Design review of a minibinder against a deazaflavin-dependent oxidoreductase

The target was a nitroreductase family deazaflavin-dependent oxidoreductase from the Terrabacteria group.

Target sequence: MAPRWAMRIVWRVDKLLDRVSGGRIDTRRSMGMSRLFLTTTGRRSGEQREVATFFLPVGAGFAVIPSNVGSDKPPAWWLNLQASPEGSVRIGRAIPRPVLAREATTEEVAELWPRFVTAYPMYARYSEMTTRHIPIVILEPR

Starting binder sequence: NDDDEDKKLEKAFKTFLQFIFEVGEIVKDGDDDFDPSEILKNAGKFLEKEFDNPEIQKELYDIVKDVLTQ

Modelled complex:
Amino acid sequence: MAPRWAMRIVWRVDKLLDRVSGGRIDTRRSMGMSRLFLTTTGRRSGEQREVATFFLPVGAGFAVIPSNVGSDKPPAWWLNLQASPEGSVRIGRAIPRPVLAREATTEEVAELWPRFVTAYPMYARYSEMTTRHIPIVILEPR
Amino acid sequence: NDDDEDKKLEKAFKTFLQFIFEVGEIVKDGDDDFDPSEILKNAGKFLEKEFDNPEIQKELYDIVKDVLTQ
Repeated sequence: MAPRWAMRIVWRVDKLLDRVSGGRIDTRRSMGMSRLFLTTTGRRSGEQREVATFFLPVGAGFAVIPSNVGSDKPPAWWLNLQASPEGSVRIGRAIPRPVLAREATTEEVAELWPRFVTAYPMYARYSEMTTRHIPIVILEPR
Repeated sequence: NDDDEDKKLEKAFKTFLQFIFEVGEIVKDGDDDFDPSEILKNAGKFLEKEFDNPEIQKELYDIVKDVLTQ
């Protein structure tokens, strides 16, 4: 179930899209975007931390991008995984699955980046907002 | 044509939805050292690139502000 704040935001955007398009475009779709819930161990607190992020499936695992909305600093979840690469992933109501994080190889980035930009166009904009290297992170099932 | 304009419009709104969901996650996480002014500046630049209509830009910008103050 999506959080209430997210539902309100989707509703406002859908109404605006409907108005702008004259009713030609579906106003009630996520537009093909899917999020997973990633649990990491806080590098300072030791506590479990959960974040939702967009992803692509890769083999039996997932790829995610620690863009931090274009900030010059990586998101906490990526710093947590660098300190302790064990985590878990849940999609929807599925039982969480254990994963091990690693940075994608250059060859993997070449294959995945165009797919990411097609599915999640804002990642191209984030890369323009910062000079920080934004990796692709592979979450391998374990 | 209308089909191309609809696809461009759909992509622009999809791009905004991605952005706003990710902003919301940062706000709720409470762990990151985020700068609301930086996010708003980047939102303004992104909206100007993706949308021609200033009224639409303003409406979407206001959504970003609302998320940042939740």

Every structure and binding outcome described here came from computational prediction, not measurement.

Round 1 made E10Y and F21Y in the binder's first helix, where Glu10 lay against target Ile25 and Phe21 against target Ala6, Val10 and Phe54. The variant was a keeper, predicted to bind better, and became the reference. Tyr10 added target Met31, while Tyr21 traded target Ala6 for Arg35. Tyrosine may have suited these partly hydrophobic, partly polar surroundings, though neither mutation was tested alone.

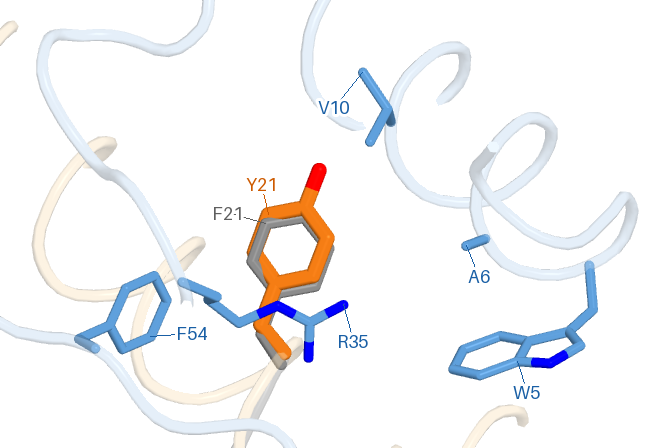
F21Y, with the old side chain gray, the new one orange, and target Trp5, Ala6, Val10, Arg35 and Phe54 blue. Dashes in these pictures mark polar contacts in a single prediction; the text follows the consensus of the predictions, so the two can differ.

Round 2 tried E25L and E50D. Binder Glu25 formed a salt bridge with target Arg35 and a hydrogen bond to the target's Ala52 backbone; Glu50, in the second helix, paired with target Arg125. The modelled interface was plausibly less stable, so the reference stood. Asp50 kept its salt bridge, but Leu25 merely rested on Ala52, making its lost polar bonds the likelier cause.

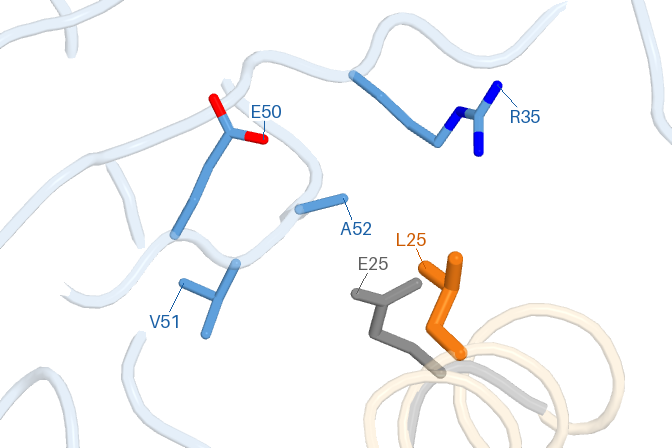
E25L beside target Arg35, Val51 and Ala52.

Round 3 changed the same two arginine-paired glutamates with E25T and E50L. According to the model, this likely diminished binding. Binder Thr25 hydrogen-bonded to target Arg35, and Leu50 only grazed target Arg125. Both salt bridges were gone, and a neutral hydrogen bond probably could not compensate.

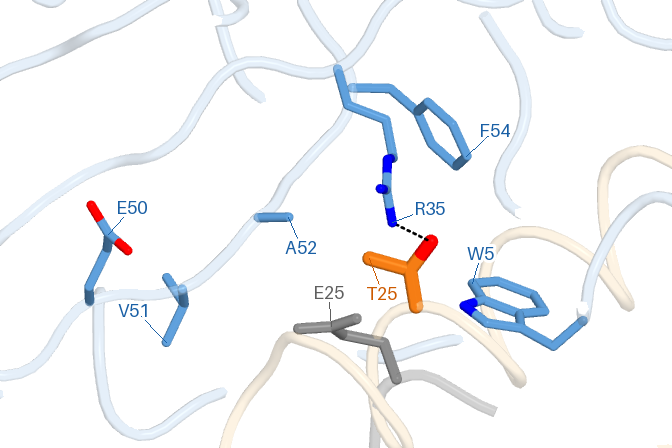
E25T with target Arg35, Val51, Ala52 and Phe54.

Round 4 combined D6R, T15L, I39V and V67F. Binder Asp6 paired with target Arg24, Thr15 touched target Pro121 and Met122, Ile39 brushed target Val69, and Val67 met target Trp5 and Ile9. The variant was dropped, with binding predicted to be worse. Leu15 added target Arg125, while Val39 and Phe67 kept the same partners. Arg6 put a positive charge beside Arg24, a possible source of repulsion.

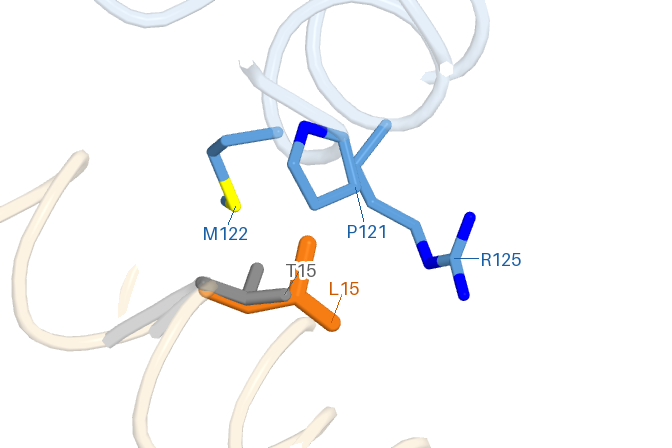
T15L near target Pro121, Met122 and Arg125.

Round 5 made K11L, F13L, E50D and V67G. Binder Lys11 touched target Pro121, and Phe13 covered Val13, Leu16 and Leu17 on a target helix; Glu50 and Val67 sat as before. The computed interface was plausibly less stable. Leu11 and Asp50 kept their partners, but Leu13 reached only target Leu17 and Thr27, and Gly67 offered just a backbone hydrogen bond to target Trp5. Reduced hydrophobic coverage may explain the decline.

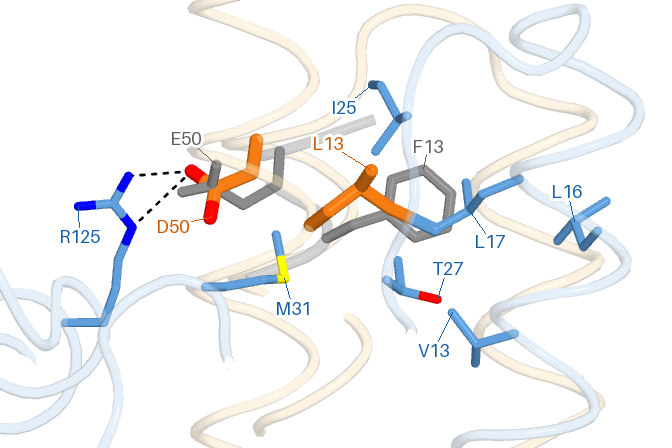
F13L and E50D with target Val13, Leu16, Leu17, Thr27 and Arg125.

Round 6 introduced K11E, F13R, K14G and K49L. Near binder Lys11 and Phe13, Lys14 hydrogen-bonded to the target backbone at Met31 and Ala119, while Lys49 paired with target Glu128. By the model's account, the set likely weakened binding. Arg13 found a salt bridge with target Asp14 but left Val13 and Leu16. Glu11 and Gly14 made little contact, and Leu49 shifted to target Arg125. The new charge pair apparently did not repay these losses.

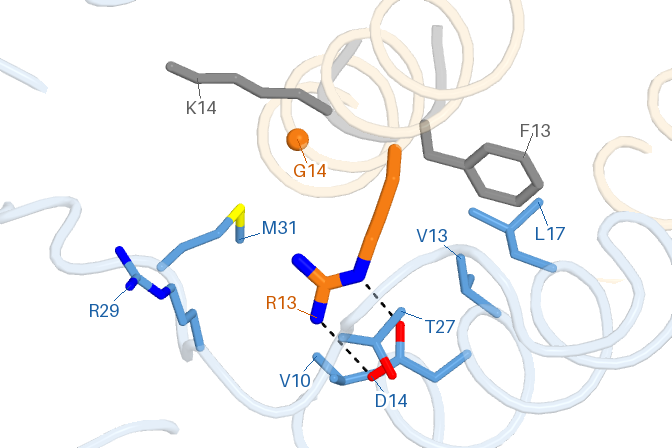
F13R and K14G among target Val13, Asp14, Leu17 and Met31.

Round 7 tested Q18N, F19M, I26Q and D66T. Binder Gln18 lay among target Phe54, Tyr120 and Met122, Phe19 on target Met122 and Tyr126, and Ile26 on target Val69; Asp66 paired with target Arg12. Predicted to bind worse, the variant was set aside. Asn18 lost Tyr120, Met19 lost Met122, Gln26 moved to target Asn68, and Thr66 gave up the salt bridge. Thinner packing and the missing charge could both have contributed.

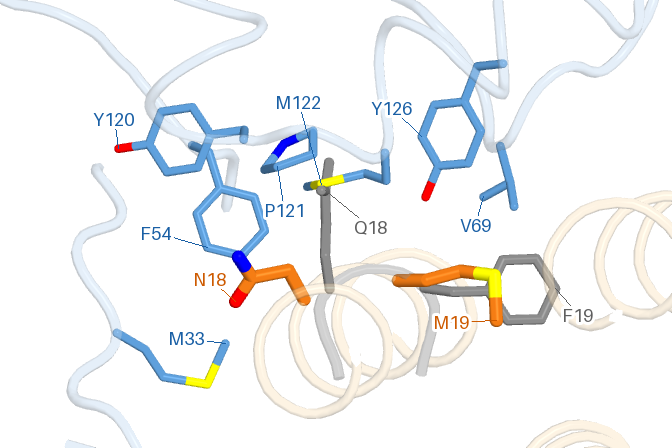
Q18N and F19M with target Phe54, Tyr120, Met122 and Tyr126.

Round 8 made L9I, E22R and D66E. Binder Leu9 touched target Leu17, Val20, Ser21 and Ile25, Glu22 hydrogen-bonded to target Tyr123 and Tyr126, and Asp66 held target Arg12. The predicted interface was plausibly far less stable. The binder could not be placed reliably, leaving no contacts to interpret. One suspect was Arg22, whose side chain could not accept hydrogen bonds from the tyrosines as glutamate did.

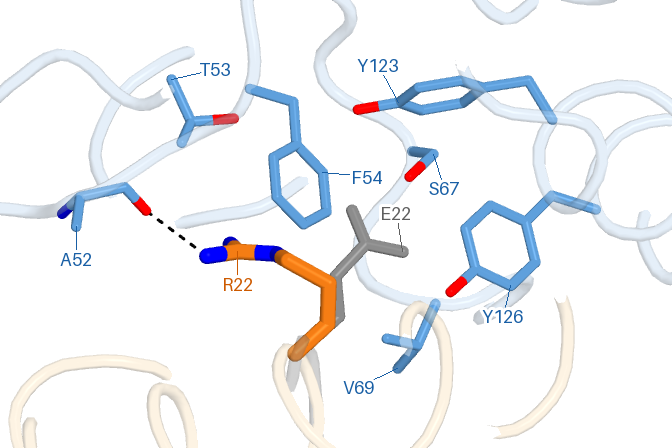
E22R near target Phe54, Tyr123 and Tyr126.

Round 9 paired T15I with A43V. Binder Thr15 rested on target Pro121 and Met122, whereas Ala43, in the second helix, had no lasting target contact. The model indicated that binding likely fell sharply. Again no dependable binding arrangement emerged, so contacts offered no explanation. The added bulk may have crowded the interface or the binder's own fold.

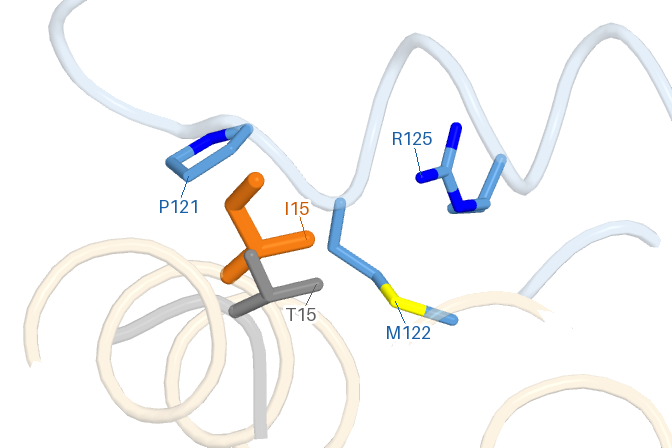
T15I overlaid on the reference pose, with target Pro121, Met122 and Arg125.

Round 10 tried D6N and Q18M. Binder Asp6 paired with target Arg24, and Gln18, besides its packing, hydrogen-bonded to the target's Met122 backbone. The variant was expected to bind better and was kept as the new reference. Both polar links disappeared, but Asn6 stayed on target Ile25, and Met18 added target Met33 to Phe54, Tyr120 and Met122. Flexible, nonpolar methionine plausibly suited that hydrophobic cluster, although its effect was not isolated.

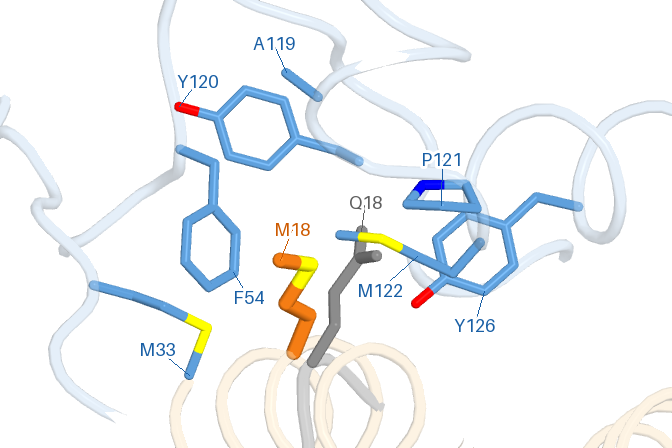
Q18M among target Met33, Phe54, Tyr120 and Met122.

Round 11 combined F13W, D29Q, D32S and E38S. Binder Phe13 now also reached target Val20. In the binder's loop, Asp29 paired with target Arg49 and Asp32 bonded to the target's Ala76 backbone; further along, Glu38 bonded to target Ser71 and Asp72. The modelled interface was plausibly as stable as before, and the reference stayed. Trp13 retained target Val13, Leu16 and Leu17, Gln29 hydrogen-bonded to Arg49, and the serines made little contact. A larger aromatic seemed tolerable, though opposing effects could have cancelled.

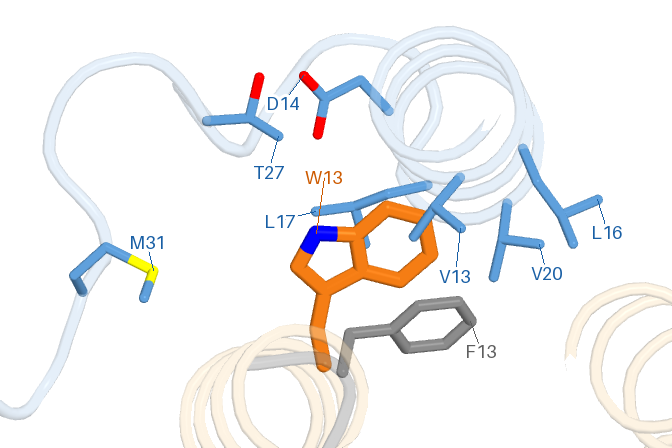
F13W against target Val13, Leu16, Leu17 and Val20.

Round 12 made F13P, L17E, D33F and I39V. A turn from binder Phe13, binder Leu17 touched target Val10, Val13, Met31 and Met33; Asp33 and Ile39 skimmed target Lys73 and Val69, respectively. In the model, these mutations likely reduced binding greatly. Phe33 settled against Lys73 and Val39 changed little, but Pro13 lost much of the ring's coverage and Glu17 sat near target Asp14. A proline within the helix and repulsion between acids were both credible causes.

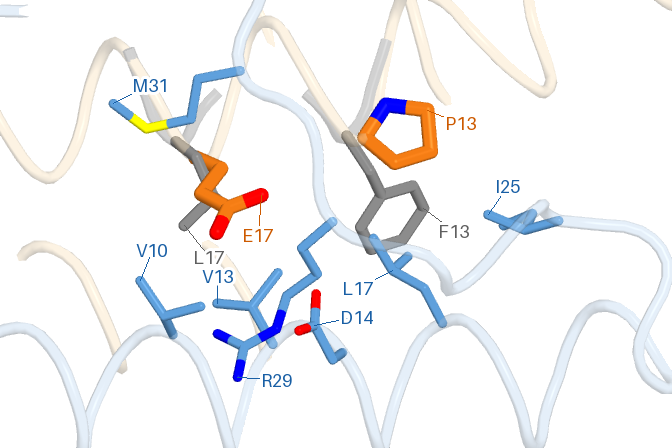
L17E and F13P with target Val10, Val13, Asp14 and Leu17.

Round 13 introduced D33N, F34L, N42L and G44K. Binder Asp33 skimmed target Lys73, while Asn42 touched target Met129 and bonded to the target backbone at Val69 and Gly70. Phe34 and Gly44 had no steady target partners. This variant, predicted to bind better, became the reference. Asn33 made a backbone hydrogen bond to Lys73, Leu34 met target Asn68 and Ser71, and Leu42 spanned Ser71 and Met129; Lys44 stayed unengaged. Binder Glu38 also gained a salt bridge with Lys73, so a broader hold on this target loop may have helped.

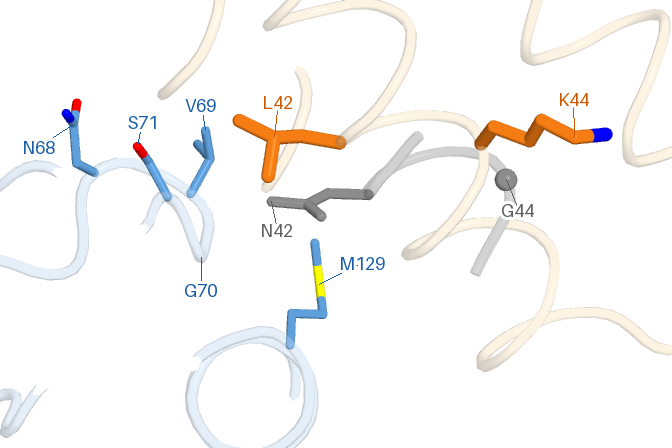
N42L and G44K with target Val69, Gly70, Ser71 and Met129.

Round 14 tested L42N and K49L. Binder Leu42 lay on target Ser71 and Met129, and Lys49 on target Glu128 and Met129. The computed interface was plausibly less stable. Asn42 recovered its backbone bonds, but the new links to target Lys73 vanished, and Leu49 again moved to target Arg125. This fitted a preference for leucine at 42, though K49L could equally have been responsible.

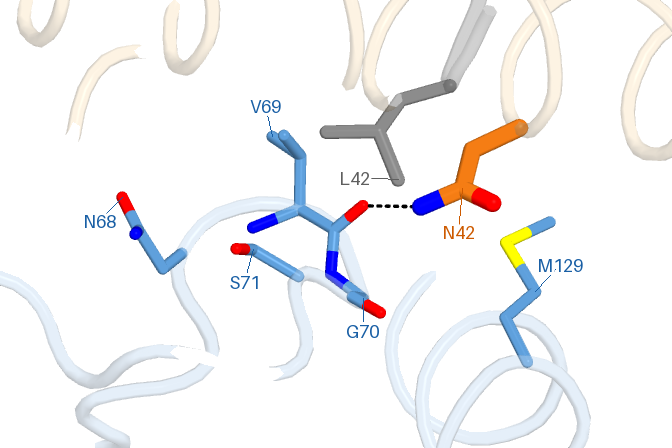
L42N beside target Val69, Gly70, Ser71 and Met129.

Round 15 made K28S and K49N. Binder Lys28 just reached target Glu50, and Lys49 lay along target Glu128 and Met129. From what the model said, the pair likely diminished binding severely. Ser28 grazed target Pro3, Asn49 kept only faint contacts, and binder Glu25 lost its bond to target Ala52. Shorter, uncharged side chains may have served poorly near the target's glutamates, but the contacts did not explain so large a drop.

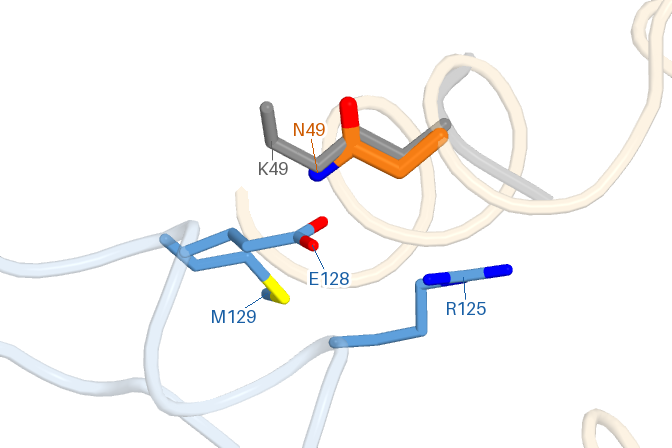
K49N near target Arg125, Glu128 and Met129.

Round 16 combined A12S, G30K and V67F. Binder Ala12 and Gly30 had no persistent target contact, and Val67, in the third helix, touched target Trp5 and Ile9. The variant was a keeper, with better predicted binding. Ser12 and Lys30 stayed off the target, Phe67 kept the same partners, and binder Tyr21 gained target Pro3. An aromatic ring may have fitted Trp5 well, but V67F was also in the discarded round 4 variant, so its own contribution remained uncertain.

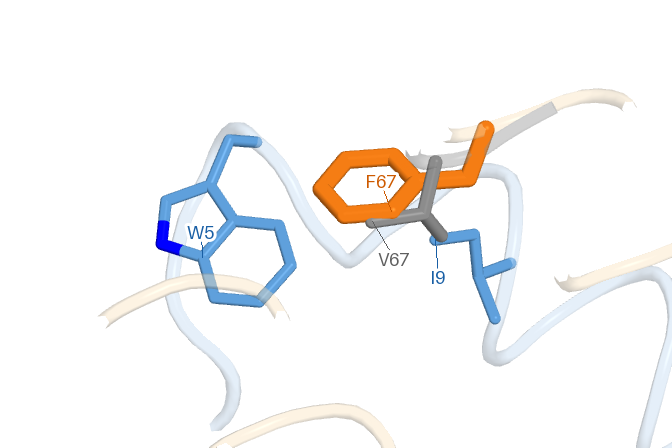
V67F against target Trp5 and Ile9.

The round 16 design was the best overall, carrying D6N, E10Y, A12S, Q18M, F21Y, G30K, D33N, F34L, N42L, G44K and V67F. Its interface was modelled with confidence, and its predicted binding was far better than at the start.

Final binder sequence: NDDDENKKLYKSFKTFLMFIYEVGEIVKDKDDNLDPSEILKLAKKFLEKEFDNPEIQKELYDIVKDFLTQ

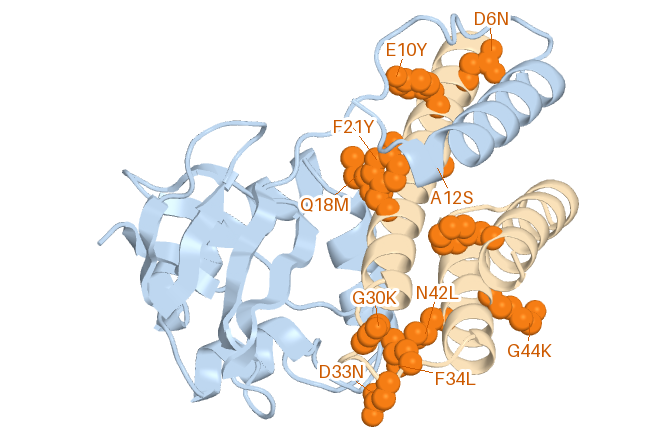
The whole final complex, with the target pale blue, the binder pale orange and side chains differing from the start as orange spheres.

Although mutations always came in groups, the predictions favored a largely hydrophobic first helix on the binder: an aromatic at 13 and leucine at 17 against the target helix around Val13, methionine at 18 by target Phe54 and Tyr120, and tyrosines at 10 and 21. They also favored leucines at 34 and 42 near target Ser71, and a hydrophobic residue at 67 by target Trp5. The preferred designs kept binder Thr15 and Lys49, along with Glu22 for target Tyr123 and Tyr126, and acids at 25, 50 and 66 for target Arg35, Arg125 and Arg12, respectively. The predictions went against variants that removed those acids, shortened Lys14 or Lys49, enlarged Thr15, placed arginine at 6, or put proline or charge into the hydrophobic patch at 13 and 17.